# A helical minibinder against a MarR-type protein

The surface this binder covers is built mostly from helices, where leucines, isoleucine and phenylalanines lie among arginines and other polar residues, with short loop segments at the two ends of the chain. It belongs to an HTH marR-type domain-containing protein from Pseudomonadota, and the sequence here may be just one domain of that protein.

Target sequence: MKAADAELKDEDYAALAEFRFALRQFQAFSDDRATQMGLTPQQHQALLTLRAAPPEDATVGFVAKRLLLKPHSATGLVDRLEKLGMVTRYSTEADRRRAQLQLTPRALELLANLSAAHRDEIQRLRPLLDQLFTRFS

The binder has 71 residues and meets this surface with two helices and the loop between them.

Starting binder sequence: MSKRERKDRRRRKRLRKYIKKMRKMLTKAEKRLDEAEKNGESTAKIYLELWELFSWFDELLAEVEEEAKEQ

A model of the two together, with the target as the first chain:
């Protein structure tokens, strides 16, 4: 009986597949919520990146670096976000050659709504992960 | 012990390790989210890290499943 307890049975693999499906549902949910609010997934990631950044680091170059984009692609992405009313550009005296980016109140409200929805999905994932842990302990 | 049983034992041990790590990291992220919300701080960095974690964990589980199909 102890050797059989070491085996991976079909139901063990089914449990793994079920959890993997739940992980993909979380990612699809996140993408779908961003789309419902008028954002592509890449635009959503750019806003999160800017929200996470210290204000002095919030530049087009920072977006390019964090999203692994070519400079012209990051510029286009930020241009579209500015047109959508999510980001504004400004210059300070100290850094006139490199415009800094600020999230608008509309963007901040949108990110707060998405964060709340993501929190609910994490709460749904927790018991599934606990069940998986118990199965494989 | 058969060849298949030895492979299953190793896979089960790896899975236990991956699942334990994922559970620990999710718990840490949940705590960080609670603290950020209480303090009125941004949760954006935490959600970016969770996205990376979930993607990485899915890849690890996929590798184990793929190895099992080769048997």

All structures and binding effects described here come from computation, and none was measured. Each variant is built on and compared with the template, meaning the best design so far, which at first is the starting design.

## Helix 2 and the target's N-terminus

The binder mutation L48F, in helix 2, is predicted to bind about as well as the template. The binder's leucine rests against a target leucine that happens to share its number, L48, and the phenylalanine keeps that partner. The larger ring finds no additional one, while binder A44 loses its own contact with target L48. The mutation is not kept.

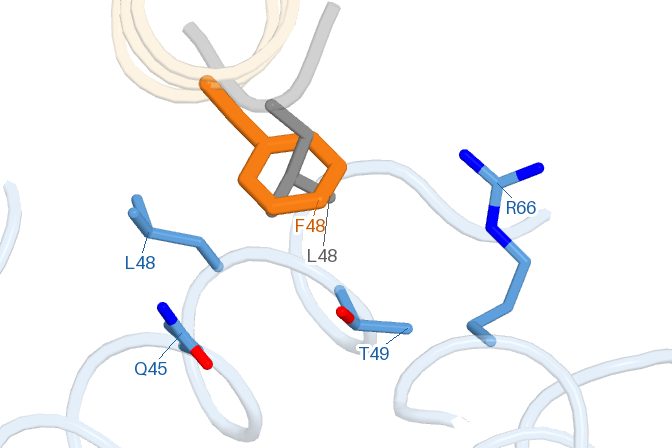
Binder mutation L48F is shown with the old side chain in gray, the new one in orange, and target Q45, L48, T49 and R66 in blue. The close-ups each come from a single predicted structure, whose polar contacts are dashed; only those that persist from model to model count as bonds in the text.

The double mutation D8T/L50F is computed to be unfavorable. In helix 1, binder D8 touches target E7 and L8 and makes a hydrogen bond to the L8 backbone, whereas threonine keeps only the E7 contact. In helix 2, the new phenylalanine leaves target I122 for target F26 and L125. Either the lost hydrogen bond or the rearranged packing could be responsible, and the template stays as it is.

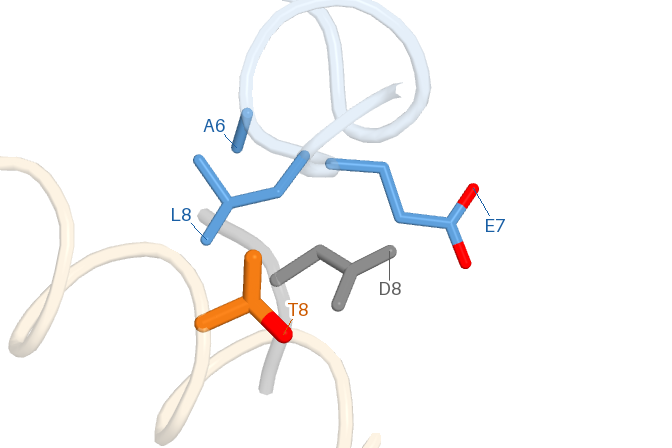
D8T is shown beside target A6, E7 and L8, with the old binder laid onto the new pose.

## Helix 1 along the target's C-terminal stretch

R23A/E30K, with both mutations in helix 1, is predicted to bind far worse. Binder R23 forms a salt bridge with target D130 and lies across target L129 and F133, but alanine reaches only L129. Binder E30 pairs with target R126 and touches I122, and lysine gives up both for a glancing contact with target Q123. Losing both salt bridges while bringing a positive charge toward an arginine-rich surface plausibly explains the drop, although the share of each mutation is unknown.

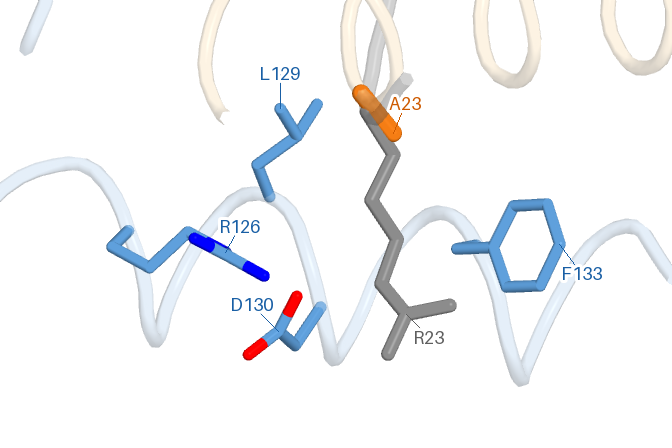
R23A is shown with target R126, L129, D130 and F133.

The calculation is indifferent to R12Y. Binder R12 sits where the target's two ends come together, making a salt bridge to target D12 and a hydrogen bond to the backbone of target R135. Tyrosine loses both, but retains the packing against target A6, L8 and F136 and adds target D5. Its broad ring may make up for the missing polar bonds. The template keeps arginine.

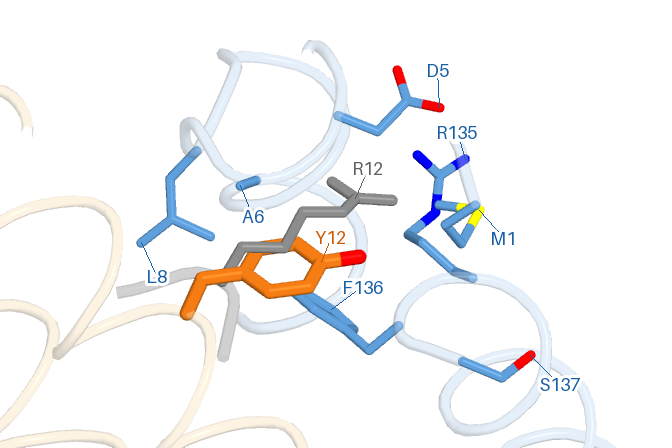
R12Y is shown among target M1, D5, A6, L8, R135, F136 and S137.

K20R is computed to be neutral and is not carried forward. Lysine and arginine at this helix 1 position both lean on target F133. Each offers a long carbon chain ending in a positive charge, so the target's ring probably sees much the same neighbor.

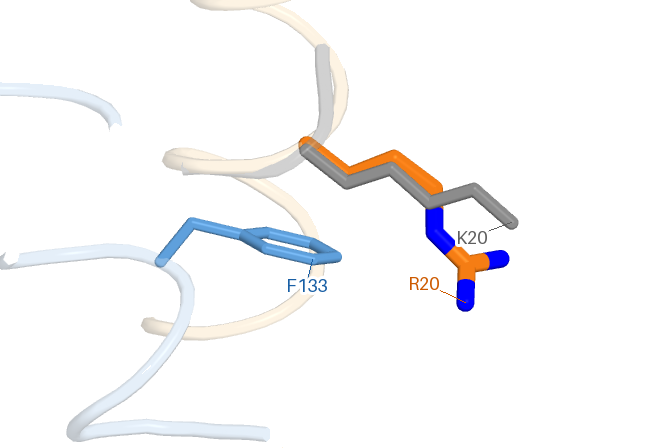
K20R is shown next to target F133.

R23H/L61I is favored by the calculation and becomes the template. Binder R23, despite its salt bridge to target D130, holds a positive charge close to target R126. Histidine, shorter and usually neutral, makes hydrogen bonds to both of these residues and still lies against target L129 and F133. In helix 2, isoleucine at binder position 61 keeps the contact with target R20 and adds target L16.

Elsewhere, binder M22 gains a contact with target F19, and binder K45 one with target A52. Relief of charge repulsion and fuller hydrophobic packing are both reasonable explanations, but the mutations arrive together and neither can be credited alone.

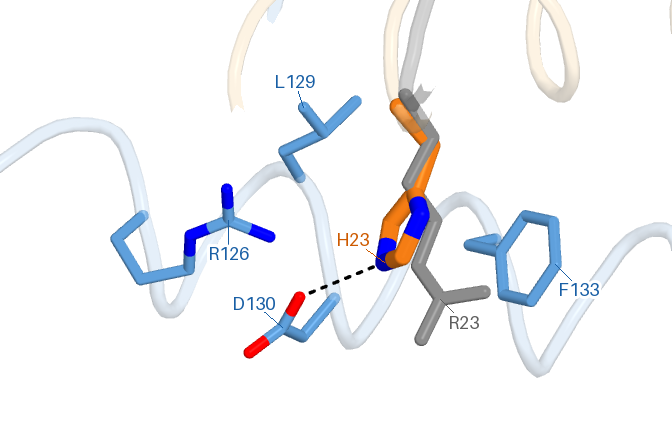
R23H is shown with target R126, L129, D130 and F133.

On the new template, R12Y again leaves predicted binding essentially unchanged. The exchange is much as before: the links to target D12 and the R135 backbone go, and the ring lies against target D5, A6, L8 and F136. The same result in two backgrounds suggests that this salt bridge is replaceable. Arginine stays.

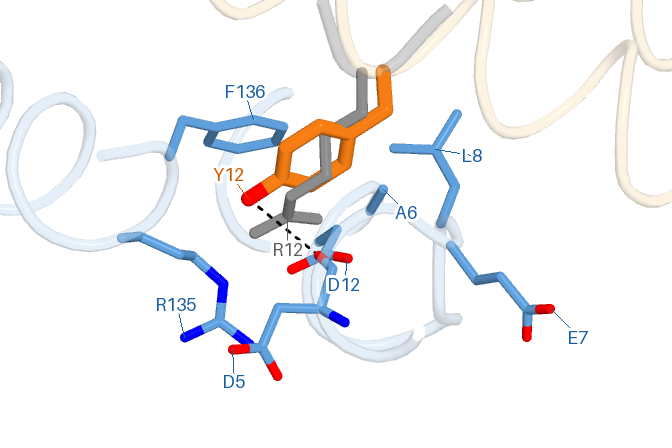
R12Y is shown with target D5, A6, E7, L8, D12, R135 and F136.

L15Y/H23W is neither favored nor disfavored. Tyrosine at binder position 15 meets the same target residues as leucine, namely L8, L16 and F136. Tryptophan at position 23 keeps the packing on target L129 and F133 and the hydrogen bond to D130, but loses the bond to R126. Both helix 1 sites appear to have room for a larger side chain, at least in combination, and neither mutation is kept.

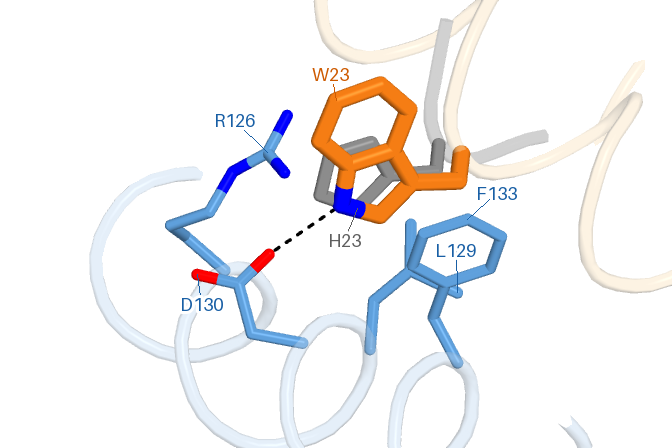
H23W is shown against target R126, L129, D130 and F133.

## The middle of the interface and its flanks

W51Y, in helix 2, is predicted to bind much like the template. Binder W51 has a wide reach, touching target F26, S30, H44, Q45, L48 and H118 and making a hydrogen bond to Q27. Tyrosine covers a smaller patch, target F26, Q27 and S30, and forms hydrogen bonds to S30 and H118. The new bonds may offset the lost packing, or that packing may be worth little. The template is unchanged.

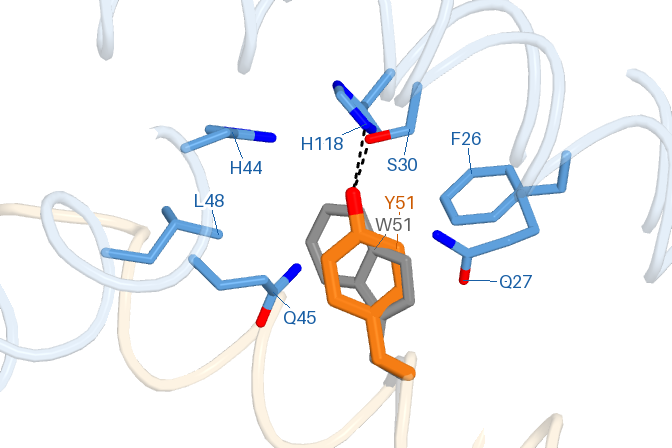
W51Y is shown among target F26, Q27, S30, H44, Q45, L48 and H118.

R16Q makes no appreciable difference to the calculation and is set aside. Binder R16, in helix 1, touches target F136 and donates a hydrogen bond to its backbone, and glutamine does the same. An amide can serve as a donor without being charged, which suggests that the charge matters little here.

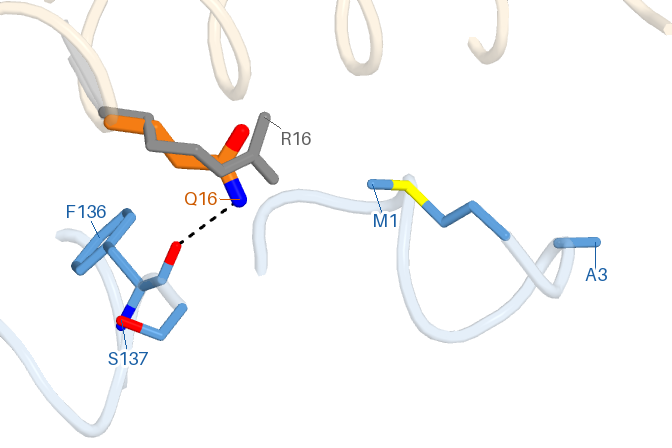
R16Q is shown near target M1, A3, F136 and S137.

At the start of helix 2, T43D is computed to be neutral. Binder T43 makes a hydrogen bond to target S115, which aspartate only grazes, and binder Y47 also loses its hold on S115. New contacts appear, including binder Y47 with target F26 and binder S42 with target L111, and these may compensate. Threonine remains in the template.

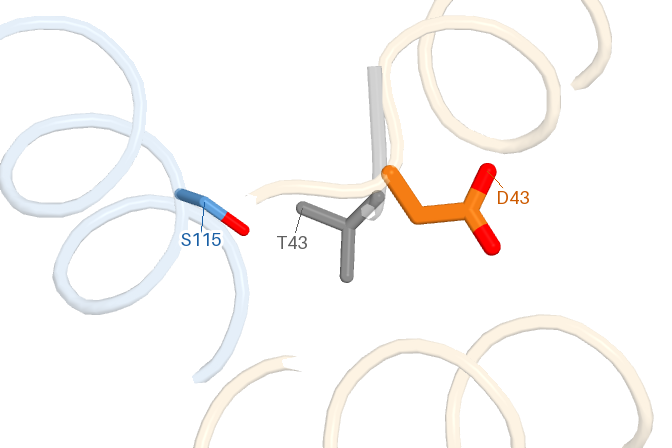
T43D is shown beside target S115.

## Polar and nonpolar patches under helix 1

With E30Q, predicted binding stays level. The salt bridge from binder E30 to target R126 becomes a hydrogen bond, and the contact with target I122 survives. Glutamine has nearly the same shape as glutamate, so a neutral partner for the arginine seems adequate. The mutation is not adopted.

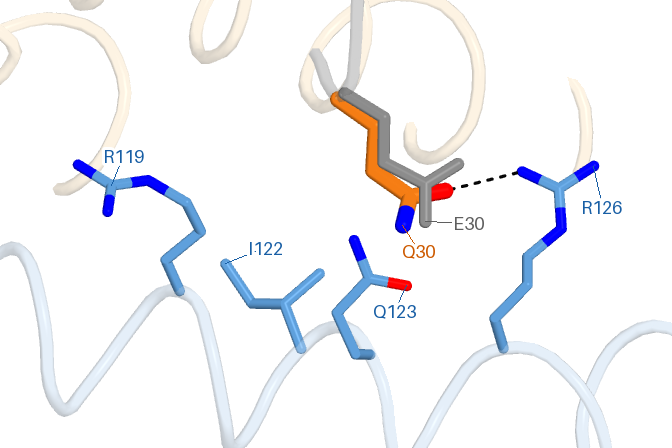
E30Q is shown with target R119, I122, Q123 and R126.

L15R is strongly disfavored by the calculation. Binder L15 sits in a hydrophobic cluster formed by target L8, L16 and F136. Arginine still touches L8 and F136 but loses L16, and the binder shifts on the target. Binder D8 loses its hydrogen bond to the backbone of target L8, and binder R11 and R12 no longer rest on that leucine.

This is a single mutation, so the effect can be assigned to it. Because the bulky tyrosine is accommodated here in L15Y/H23W, the likely problem is a charge placed among nonpolar side chains, more than size. Leucine stays.

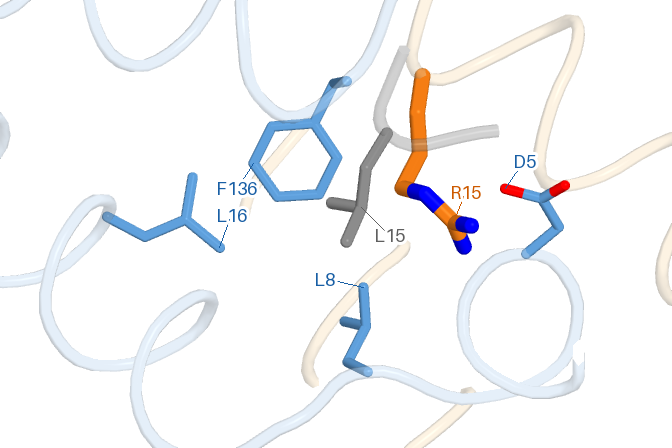
L15R is shown with target D5, L8, L16 and F136.

E30N is predicted to bind on a par with the template. Asparagine is shorter than glutamate and only brushes target R119, I122 and R126, so the salt bridge disappears, as does the hydrogen bond from binder H23 to R126. Together with E30Q, this suggests that the template does not depend on a salt bridge from position 30, though it keeps its glutamate.

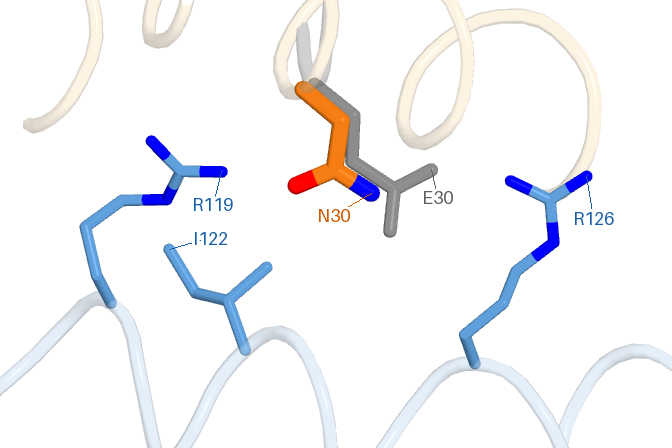
E30N is shown near target R119, I122 and R126.

## The loop and the adjoining turns of helix 2

K45W/L50F is predicted to bind worse and is dropped. Binder K45 lies against target A52, which tryptophan hardly reaches. Phenylalanine at position 50 keeps leucine's contact with target I122, while binder W51 loses target L48 and binder L15 loses target L8. Both variants containing L50F are disfavored, which casts suspicion on the ring, but it is never tested alone and its contacts differ between the two.

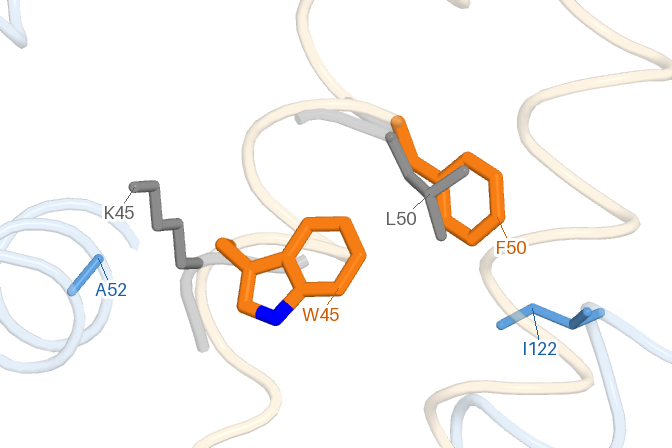
L50F and K45W are shown with target A52 and I122.

The calculation rates W51V about equal to the template. Valine gives up the tryptophan's extensive packing and its hydrogen bond, leaving only a faint contact with target Q27. The contacts do not explain why so large a loss costs so little. Valine is not carried forward.

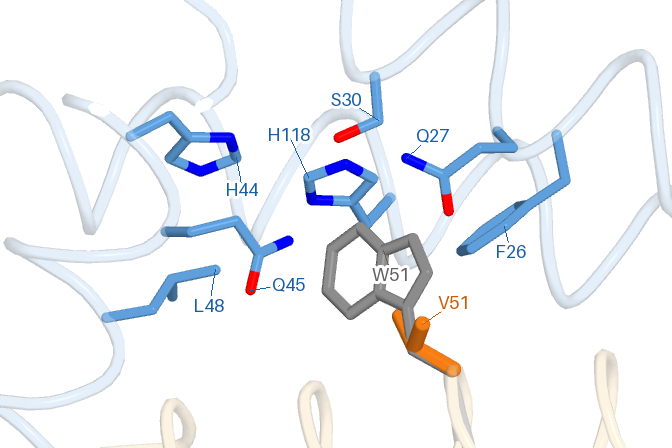
W51V is shown among target F26, Q27, S30, H44, Q45, L48 and H118.

W51F is computed to be favorable and joins the template. Phenylalanine lies against target F26, Q27 and S30, without the tryptophan's hydrogen bond to Q27 or its contacts with target H44, Q45, L48 and H118. The gain belongs to this mutation, yet it comes with a smaller set of contacts.

One possible reading is that a plain ring fills the useful part of the site at little cost. Tryptophan and tyrosine may pay for their extra bulk or for burying a polar group, while valine avoids those costs but leaves the space unfilled. The contacts alone cannot establish this.

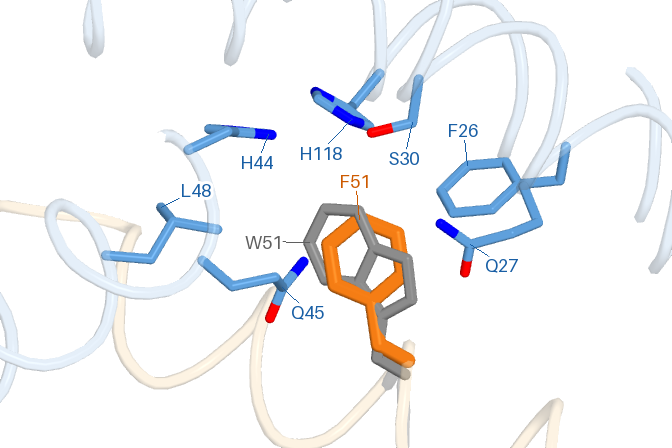
W51F is shown among target F26, Q27, S30, H44, Q45, L48 and H118.

In the binder's loop, S42T has no clear effect on predicted binding. Serine and threonine both rest against target R51, and the added methyl group finds no new partner. The template keeps serine.

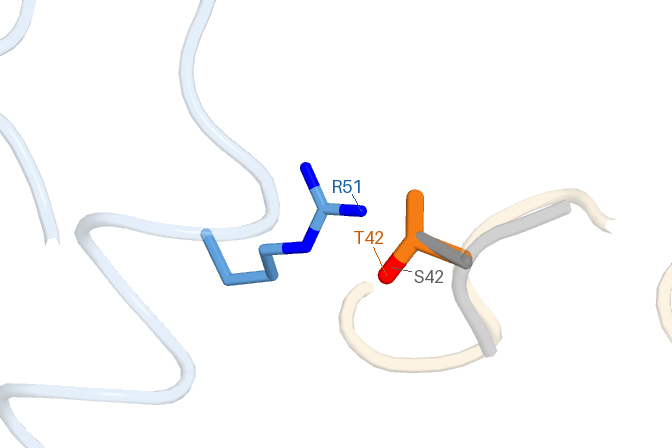
S42T is shown next to target R51.

K20I/Y47S is computed to be highly unfavorable. Isoleucine at binder position 20 preserves the contact with target F133. The change in helix 2 is more drastic: binder Y47 fits against target S115, H118 and I122 and makes hydrogen bonds to the backbone of S115 and R119, whereas serine touches only target L48. Removal of the tyrosine is the likelier cause, since serine is too short to put its hydroxyl in the same place, but no variant isolates it. Neither mutation is kept.

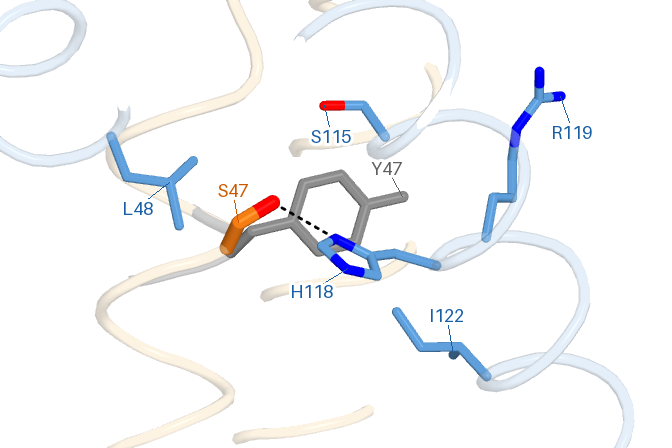
Y47S is shown with target L48, S115, H118, R119 and I122.

## The interface as a whole

The best design is the starting sequence with R23H/W51F/L61I. It is predicted to bind far better than the start, and its interface is modelled with confidence.

Final binder sequence: MSKRERKDRRRRKRLRKYIKKMHKMLTKAEKRLDEAEKNGESTAKIYLELFELFSWFDELIAEVEEEAKEQ

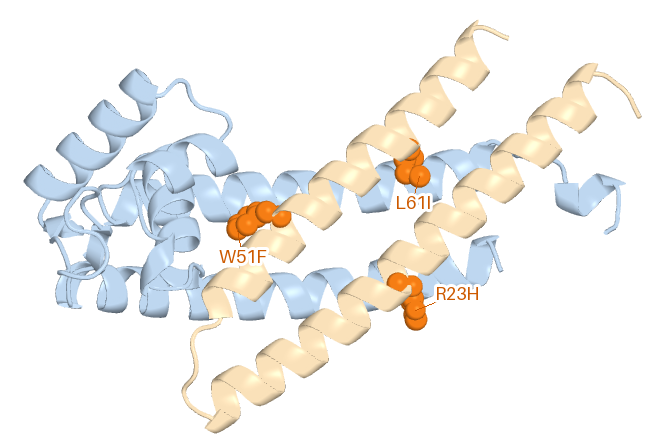
The whole final complex is shown with the target in pale blue, the binder in pale orange, and the side chains changed by R23H/W51F/L61I as orange spheres.

The predictions favor a binder that covers this target's nonpolar patches with uncharged side chains. The clearest case is binder position 15, where leucine suits the cluster of target L8, L16 and F136. At position 51, phenylalanine beside target F26, Q27 and S30 is preferred to tryptophan, tyrosine or valine. Tyrosine at position 47 looks like another anchor, combining ring packing with bonds to the target backbone, though that evidence comes from a double mutation. Binder I19, M22, L26, F54 and F57 complete the modelled hydrophobic face but are untested.

Between target R126 and D130, the calculation favors histidine at binder position 23, which can bond to both, in combination with isoleucine at position 61 against target L16 and R20. Acidic residues meet the target's arginines in the final model, with binder D34 and E37 at target R119, binder D58 at target R20 and R24, and binder E65 at target R20. Their individual worth is unknown, and the salt bridges from binder positions 12 and 30 can each be given up with little predicted effect. Binder positions 16, 20, 42, 43 and 48 also tolerate the single mutations tried.

The predictions argue most directly against arginine at binder position 15. With the caution due to paired mutations, they also argue against shrinking binder Y47, against cutting position 23 back to alanine while reversing the charge at position 30, and against phenylalanine at position 50. They favor side chains that suit their site in size and polarity, even where a larger residue would touch more of the target.